The target is a PIN-family toxin component of a toxin-antitoxin system from Nitrospirota.

Target sequence: MKVVIDCNIFISAGLNRGTCRDLIYELIEHHTVYFSPEIIEEYTVVINRPKFQKVPAFNLILQDLGTVAIIVKPVQLSFKLADPNDETYLATALTAKANVIITGNKKHFPLDEYEGVKILSPREFLDLL

Starting minibinder: MKKLPFKEAHREAFAFIDEKIAEGSPKIGEEVVELIKERLSDKQQQYYLAAMSLGVLRGALENGKITKEEFEKAKKVIKEFMKELEQ

Predicted starting complex, target first:
């Protein structure tokens, strides 16, 4: 599938073995992951904060994603969401013609689907496989 | 200079940026772009590493390691390179 993931899934994957880490490597091996430059910049800012600098998995995951990820320049949405970061994920997904946005915060998206792009939790995505 | 696999280029670029910040280099943006071009041939990987480099520099600004003026100067150079890659 063609997917966009939110930053919090990536942060969770770096901090712990678990569902989010399994998800990231499933995406690297069997799917296509899309980012915008803004998403990559934000992620890199967050992992370089002092509280995260001693977590080696962040850089390893970022390196592994960099071997396969596709970067797109998102088009501007014709509408607003409550969180501008969620607008960036949706704009990226619509530009890439992705199948899914995978997010831990489905409540941030008022609709379950936008122009063919489904909004799924990590567990919901993994249950479809 | 020698092209590298992405993972090695990533490690080198992050160490390089930290070194240039510590030196107080006035041309961090230019030096980072030159390094990216020397180490990677794939445009998607160059674009990804350029975006990561902006993130490292913005983090340095947040942590008080560079001034806003230094950050904006480097950002302008890196953003121009990223715009070239979009074509």
């Amino acid at each position: 599938m063609k997917v966009v993931i939110d930053c919090n899934i990536f942060i969770s994957a770096g901090l712990n073995r678990g569902t989010c880490r399994d998800l990231i490597y499933e995406l690297i091996e069997h799917h296509t992951v899309y980012f915008s430059p803004e998403i990559i910049e934000e992620y890199t800012v967050v992992i370089n904060r002092p509280k995260f600098q001693k977590v080696p998995a962040f850089n390893l995951i970022l390196q592994d994603l960099g071997t396969v990820a596709i970067i797109v320049k998102p088009v501007q949405l014709s509408f607003k969401l409550a969180d501008p970061n969620d607008e960036t994920y949706l704009a990226t997904a619509l530009t890439a013609k992705a199948n899914v946005i995978i997010t831990g915060n489905k409540k941030h998206f008022p609709l379950d689907e936008y122009e063919g792009v489904k909004i799924l939790s990590p567990r919901e995505f993994l249950d479809l496989l | 200079m020698k092209k590298l696999p992405f993972k090695e280029a990533h490690r080198e670029a992050f160490a390089f940026i930290d070194e240039k910040i510590a030196e107080g280099s006035p041309k961090i943006g230019e030096e980072v772009v030159e390094l990216i071009k020397e180490r990677l041939s794939d445009k998607q990987q160059q674009y990804y590493l350029a975006a990561m480099s902006l993130g490292v520099l913005r983090g340095a600004l947040e942590n008080g390691k560079i001034t806003k003026e230094e950050f904006e100067k480097a950002k302008k150079v890196i953003k121009e390179f990223m715009k070239e890659l979009e074509q």

All structures here, and all verdicts on whether binding rises, falls or holds, come from computation rather than measurement.

## Trial 1

The starting binder is our working design until a variant beats it. In its first helix, His10 contacts target Asn59 and hydrogen-bonds to target Gln63, which Arg11 only grazes. Do p.His10Met and p.Arg11Gln help or hurt?

Result: They hurt predicted binding badly. The variant has no reliable placement on the target, so contacts cannot tell us why, and neither mutation is kept.

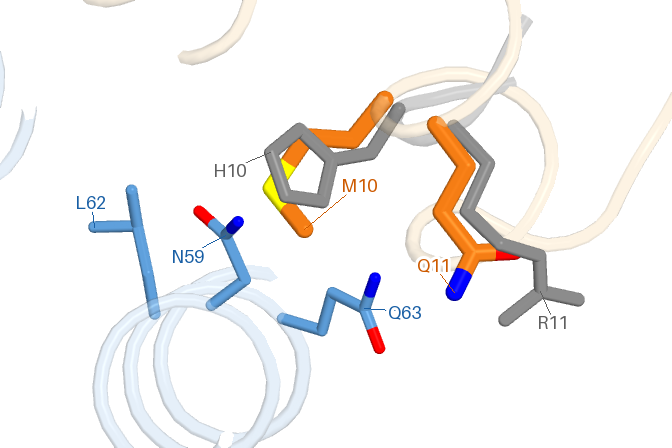
The p.His10Met, p.Arg11Gln variant overlaid on the earlier pose near target Asn59, Leu62 and Gln63, with old side chains gray, new ones orange and target residues blue. These views use one predicted model apiece and draw its polar contacts as dashes; the discussion ignores those that don't recur across predictions.

## Trial 2

Binder Phe6 lies against target Gln63, Gly66 and Thr67, while Arg11 skims Gln63. Do p.Phe6Met and p.Arg11Phe weaken the interaction?

Result: Yes, the predicted interaction weakens. Phe11 reaches target Leu60 and Gln63, and binder His10 gains target Leu62, but Met6 retains only Thr67. Those gains may not repay the loss of a flat ring over the exposed backbone at Gly66.

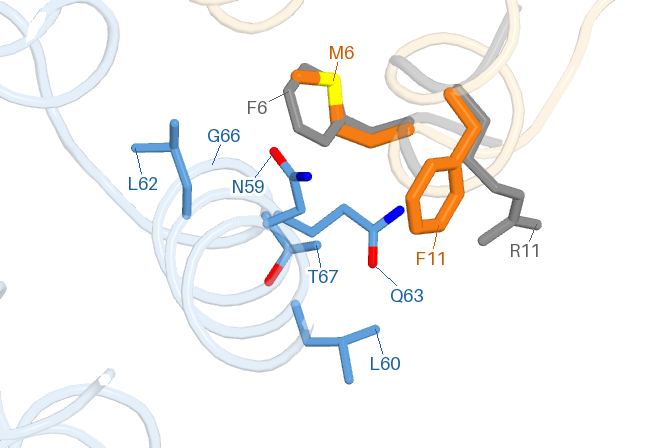
p.Phe6Met and p.Arg11Phe near target Leu60, Gln63, Gly66 and Thr67.

## Trial 3

In the binder's third helix, Gln44 hydrogen-bonds to the backbone of target Ile71, and Ala51 nestles against target Pro37 and Ile40. With budget only for improvements, would we take p.Gln44Met with p.Ala51Arg?

Result: We would not; predicted binding goes down, and the pose is uncertain. Methionine cannot reproduce the hydrogen bond, and arginine brings bulk and charge to a nonpolar spot. Either could be responsible.

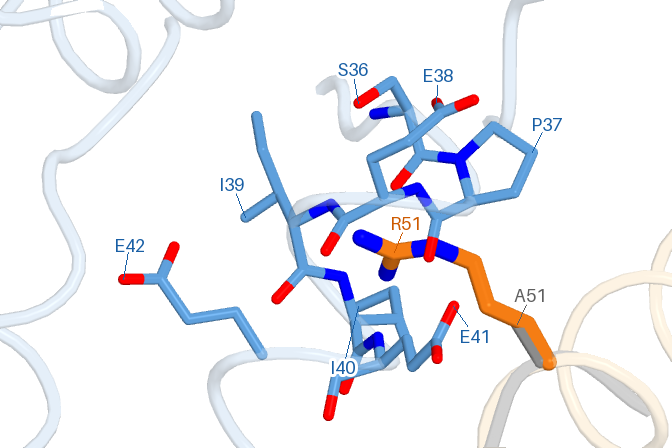
p.Ala51Arg overlaid on the earlier pose, beside target Pro37, Ile40 and Glu41.

## Trial 4

Binder Tyr48 contacts target Ile40, Leu65, Gly66 and Ile71 and hydrogen-bonds to the backbone of Leu62. Binder Gly55 brushes target Glu41, Thr44 and Val45. Do p.Tyr48Asp and p.Gly55Lys help or hurt?

Result: They hurt severely in the prediction, leaving no dependable pose. Aspartate probably suits this greasy patch poorly, and lysine may need more room than glycine leaves.

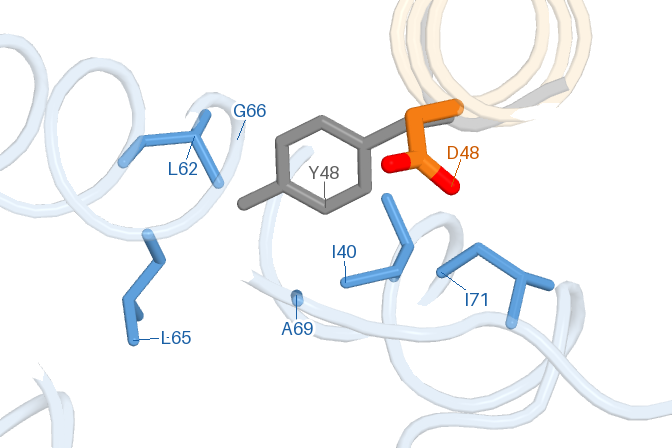
p.Tyr48Asp overlaid on the earlier pose, among target Ile40, Leu62, Leu65, Gly66 and Ile71.

## Trial 5

Binder His10 meets target Asn59 and Gln63, while binder Asn63 lightly touches target Asn48, Pro50 and Gln53. Do p.His10Asn and p.Asn63Phe loosen the complex?

Result: Yes, the modelled interaction is weaker. The binder shifts to another pose, with Phe63 against target Val72 and Asn10 just reaching target Ile40. The exposed phenylalanine may favor a different surface, though the rearrangement obscures each mutation's part.

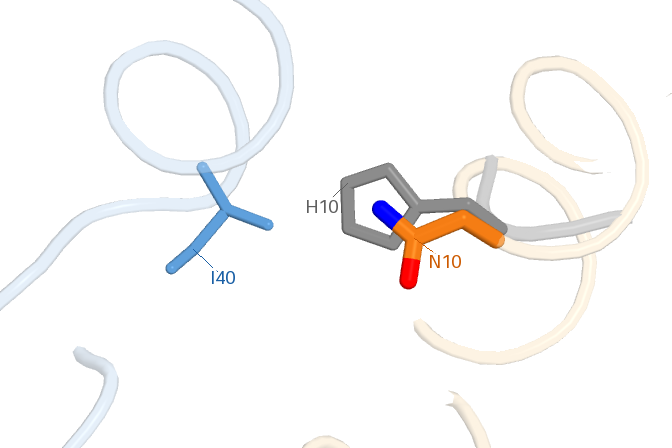
p.His10Asn near target Ile40, with the old binder overlaid on the new pose.

## Trial 6

Return to binder His10, hydrogen-bonded to target Gln63, and Arg11 at that residue's edge. If only better binders earn a place, does p.His10Met with p.Arg11Glu qualify?

Result: It doesn't; computed binding falls steeply, with no trustworthy pose to explain it. As in trial 1, both positions change, so we cannot blame methionine alone.

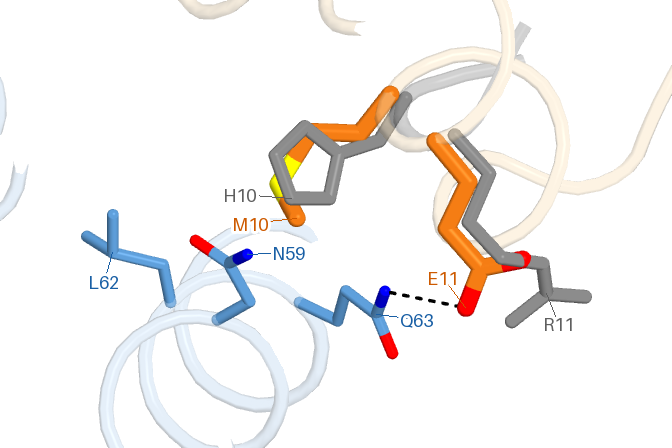
p.His10Met and p.Arg11Glu near target Asn59, Leu62 and Gln63.

## Trial 7

Binder Phe6 covers target Gln63, Gly66 and Thr67, and Ala51 faces target Pro37 and Ile40. Are p.Phe6Tyr and p.Ala51Leu a help or a hindrance?

Result: A major hindrance to predicted binding, and the binder's placement is unresolved. Both mutations add size where the surfaces already meet, so crowding is a plausible cause.

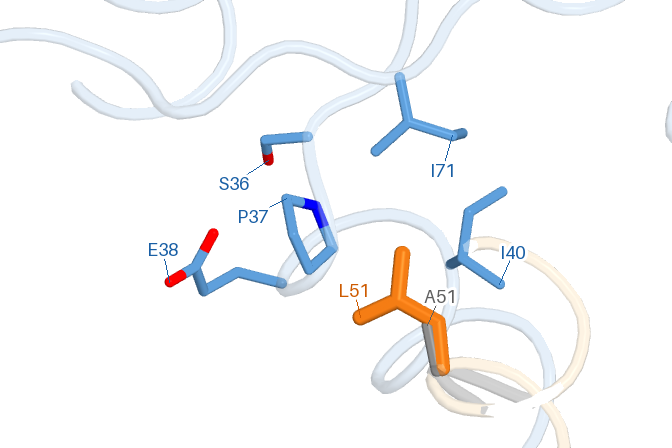
p.Ala51Leu overlaid on the earlier pose, beside target Pro37, Ile40 and Ile71.

## Trial 8

Binder Tyr48 occupies the patch between target Ile40 and Ile71, and Glu86, in the fourth helix, rests against target Lys73. Do p.Tyr48Ile and p.Glu86Gln weaken the interaction?

Result: No, predicted binding is essentially unaffected, and the working design stays. The pose changes, however: Ile48 meets target Asn59, Leu62 and Gln63, and Gln86 skims that same glutamine. The tie therefore does not show that isoleucine can do tyrosine's job.

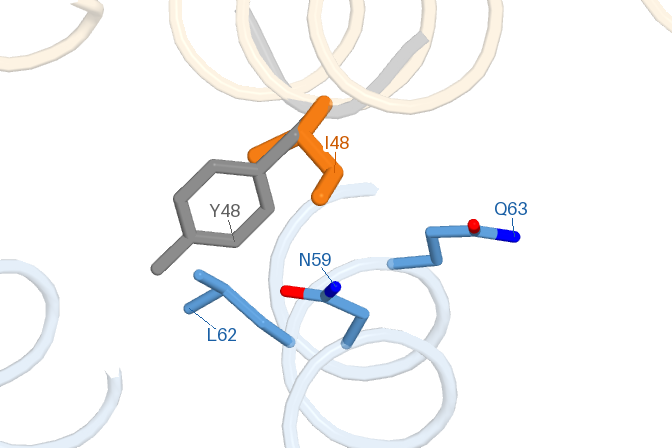
p.Tyr48Ile near target Asn59, Leu62 and Gln63, with the old binder overlaid on the new pose.

## Trial 9

The hydroxyl of binder Tyr48 bonds to the backbone of target Leu62, and Ala51 adjoins target Pro37 and Ile40. Would p.Tyr48Phe with p.Ala51Glu earn funding reserved for improvements?

Result: No; binding is predicted to drop. Phe48 contacts target Phe35, Ile40, Gly66, Ala69 and Ile71 but lacks the hydrogen bond. Glu51 keeps alanine's partners while bringing negative charge close to target Glu41. Binder Leu54 loses Glu41, and binder Met82 loses Pro37. Repulsion and the missing hydroxyl may both contribute.

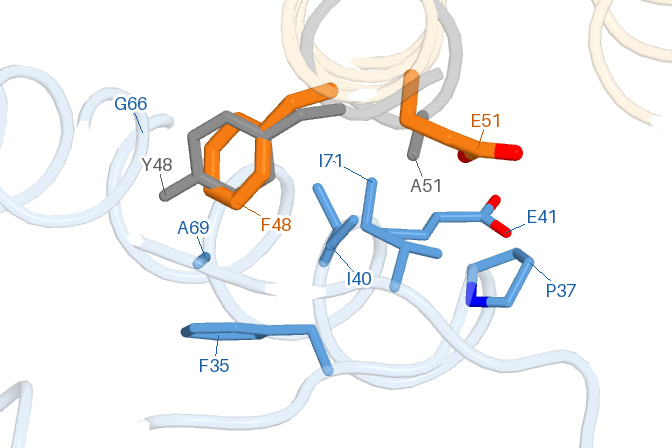
p.Tyr48Phe and p.Ala51Glu among target Phe35, Pro37, Ile40, Glu41, Gly66 and Ile71.

## Trial 10

Again, binder Phe6 lies over target Gly66 and its neighbors, and Ala51 against target Pro37 and Ile40. Do p.Phe6Leu and p.Ala51Val help or hurt?

Result: They hurt predicted binding greatly, and no convincing pose emerges. Both positions remain hydrophobic, which suggests that shape matters. Leucine lacks the flat ring, and valine branches next to the backbone, which is awkward in a helix.

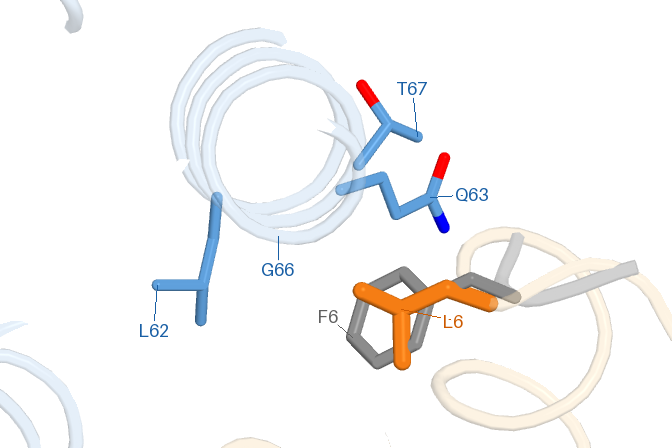
p.Phe6Leu overlaid on the earlier pose, near target Gln63, Gly66 and Thr67.

## Trial 11

Binder Tyr48 and Met52, a helical turn apart, both engage target Ile40 and Leu62. Do p.Tyr48Ala and p.Met52Arg weaken the interaction?

Result: Yes, the computed interaction is much weaker, and the docking is doubtful. Removing the ring probably leaves a hollow, while arginine brings a large charged group toward nonpolar side chains.

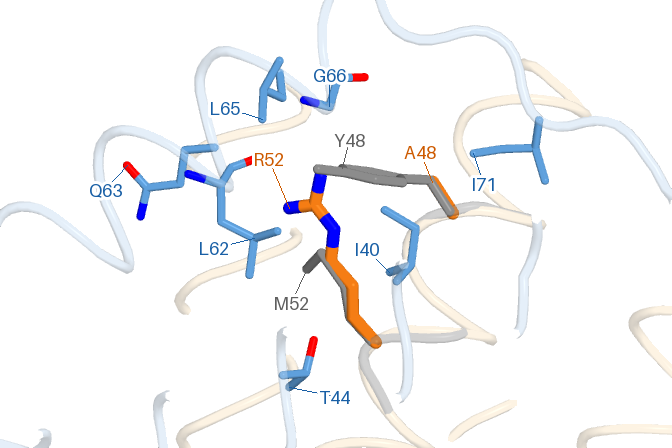
p.Tyr48Ala and p.Met52Arg overlaid on the earlier pose, near target Ile40, Leu62, Leu65 and Ile71.

## Trial 12

Binder Arg11 has only a glancing contact with target Gln63, whereas Tyr48 spans target Ile40, Leu65, Gly66 and Ile71. We can afford only gains: do p.Arg11Met and p.Tyr48Pro qualify?

Result: They don't; predicted binding plunges, without a credible pose. Proline is the likelier cause, since it removes the ring and cannot donate the backbone hydrogen bond a helix needs.

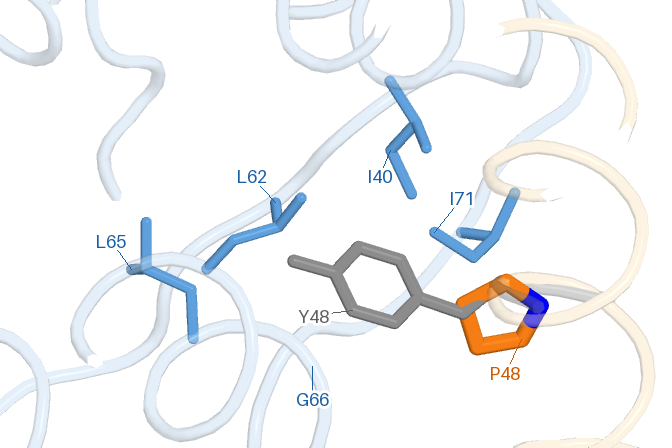
p.Tyr48Pro near target Ile40, Leu62, Leu65, Gly66 and Ile71.

## Trial 13

Binder His10 contacts target Asn59 and Gln63, with Arg11 on the fringe of the latter. Do p.His10Ala and p.Arg11Gln help or hurt?

Result: They hurt badly, by prediction, and the placement is unreliable. Alanine may be too short to reach the target, but its effect cannot be separated from glutamine's.

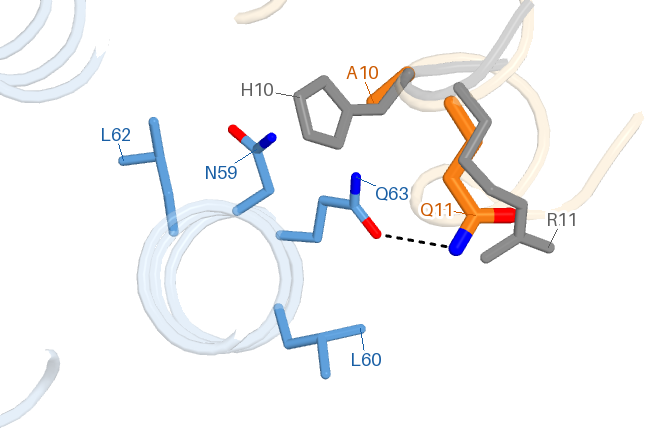
p.His10Ala and p.Arg11Gln near target Asn59, Leu60, Leu62 and Gln63.

## Trial 14

Binder Phe6 rests on target Gln63, Gly66 and Thr67, and Gly55 passes close to target Glu41, Thr44 and Val45. Do p.Phe6Leu and p.Gly55Tyr weaken the interaction?

Result: Yes, the predicted loss is large, and the binder finds no clear seat. Tyrosine could collide with the target helix, although p.Phe6Leu also accompanied the loss in trial 10.

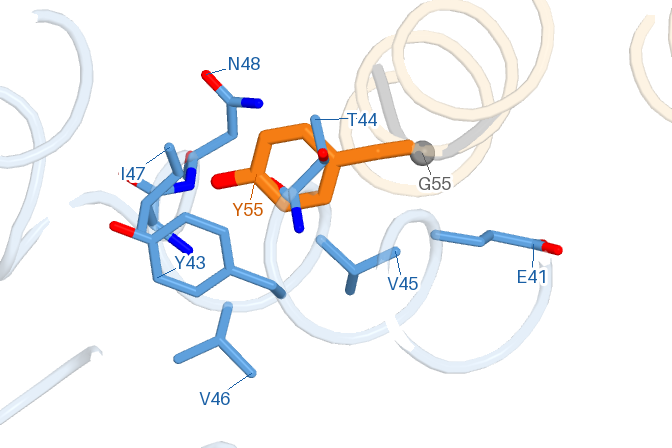
p.Gly55Tyr overlaid on the earlier pose, beside target Glu41, Thr44 and Val45.

## Trial 15

Binder His10 hydrogen-bonds to target Gln63, and binder Glu62 forms a salt bridge with target Arg49. Do p.His10Leu and p.Glu62Tyr belong on an order limited to better binders?

Result: They don't; expected binding drops sharply, and the pose is in doubt. Tyrosine cannot supply the charge that pairs with Arg49, a possible cause, though leucine may contribute.

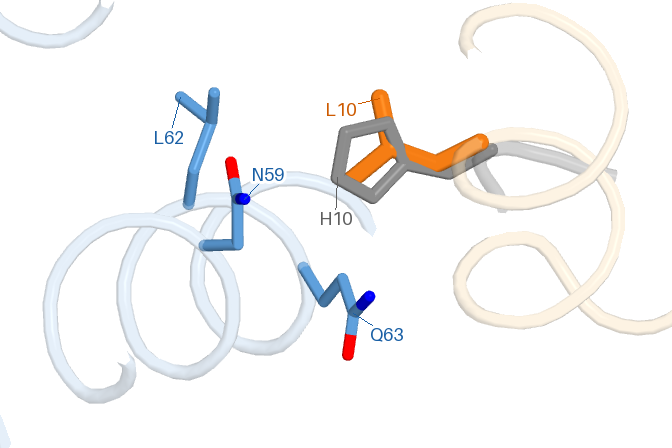
p.His10Leu overlaid on the earlier pose, near target Asn59, Leu62 and Gln63.

## Trial 16

Binder Lys7 lies along target Gln63 and Thr67 and forms a salt bridge with Asp64. Binder Gly55 skims target Glu41, Thr44 and Val45. Do p.Lys7Gly and p.Gly55Ser help or hurt?

Result: They hurt modelled binding severely, leaving the arrangement uncertain. Glycine forfeits the salt bridge and may loosen the first helix, and even serine might crowd position 55.

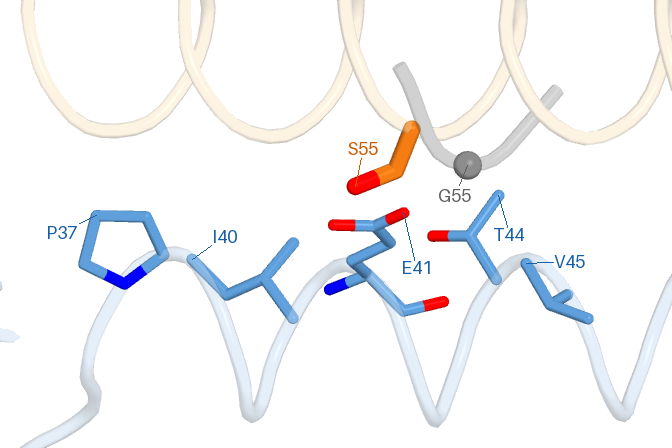
p.Gly55Ser beside target Glu41, Thr44 and Val45.

## Trial 17

Binder Arg11 grazes target Gln63, and Met52 presses against target Ile40 and Leu62. Do p.Arg11Gln and p.Met52Ala weaken the interaction?

Result: No, the predicted interaction tightens greatly, and this variant becomes the working design. Gln11 still only grazes Gln63, and Ala52 lightly touches target Ile40 and Thr44. The gains lie elsewhere: binder His10 and Phe14 now meet target Leu62, and Tyr48 adds a hydrogen bond to the backbone of target Gly66. Removing methionine's bulk may let its neighbors settle closer, though neither mutation is tested alone.

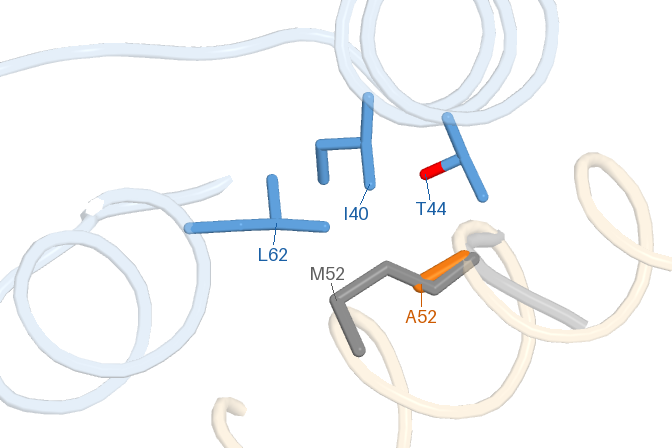
p.Met52Ala near target Ile40, Thr44 and Leu62.

## Trial 18

In this working design, binder His10 contacts target Leu62 and Gln63, and Val56 leans on target Thr44. On a budget for improvements only, do p.His10Met and p.Val56Ala qualify?

Result: They qualify; predicted binding goes up, and both join the working design. Met10 keeps histidine's partners, while Ala56 just brushes target Thr44 and Asn48. Flexible, nonpolar methionine may suit Leu62, and alanine may ease the approach.

Recall that Met10 with Gln11 fared badly in trial 1. This variant differs from that one only by its alanines at 52 and 56, so the first result depended on the surrounding residues.

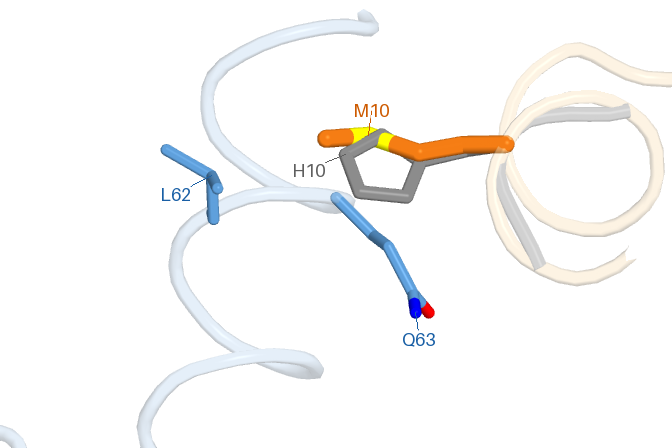
p.His10Met beside target Leu62 and Gln63.

## Trial 19

Binder Tyr47 lies across target Pro37 and Ile71, and Glu62 pairs with target Arg49. Do p.Tyr47Glu and p.Glu62Gln help or hurt?

Result: They hurt predicted binding greatly, and neither is kept. Glu47 retains Ile71 and forms a salt bridge with target Lys73 but loses Pro37. Gln62 gives up the Arg49 bridge and merely skims target Val45. The new charge pair apparently cannot repay the loss of both an aromatic contact and the old pair.

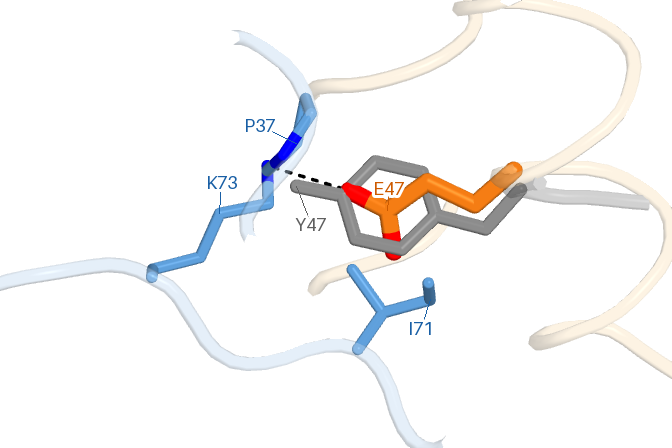
p.Tyr47Glu near target Pro37, Ile71 and Lys73.

## What does this target want?

The best design comes from trial 18 and carries p.His10Met, p.Arg11Gln, p.Met52Ala and p.Val56Ala. It is predicted to bind far better than the start, with a confidently modelled interface.

Final sequence: MKKLPFKEAMQEAFAFIDEKIAEGSPKIGEEVVELIKERLSDKQQQYYLAAASLGALRGALENGKITKEEFEKAKKVIKEFMKELEQ

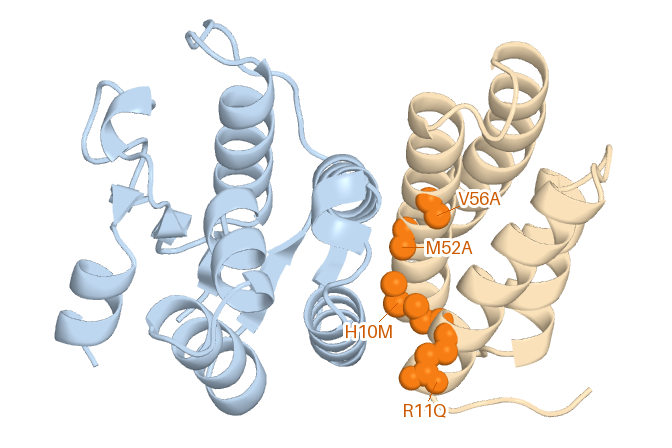
The final complex, with the target pale blue, the binder pale orange and side chains that differ from the start shown as orange spheres.

The predictions favor aromatic cover for the target's nonpolar surface. Binder Tyr48 contacts target Phe35, Ile40, Leu65, Gly66, Ala69 and Ile71 and hydrogen-bonds to the backbones of Leu62 and Gly66. Binder Tyr47 covers target Pro37 and Ile71, Phe6 lies over target Gly66 and Thr67, and Met10 and Phe14 close around target Leu62.

Around that core, they favor matched polar partners: binder Lys7 with target Asp64, Arg58 with target Glu41, and Glu62 with target Arg49. Binder Gln11 hydrogen-bonds to target Gln63, while binder Gln44 and Asn63 bond to the backbones of target Ile71 and Asn48, respectively.

They also favor small residues where the binder's third helix approaches target Pro37, Ile40 and Thr44: Ala51, Ala52, Gly55 and Ala56. Since every mutation came with a partner, these preferences remain inferences. They argue against adding bulk on that face, placing an acid near target Glu41, putting charge or proline at binder position 48, and giving up the aromatic contacts or existing salt bridges.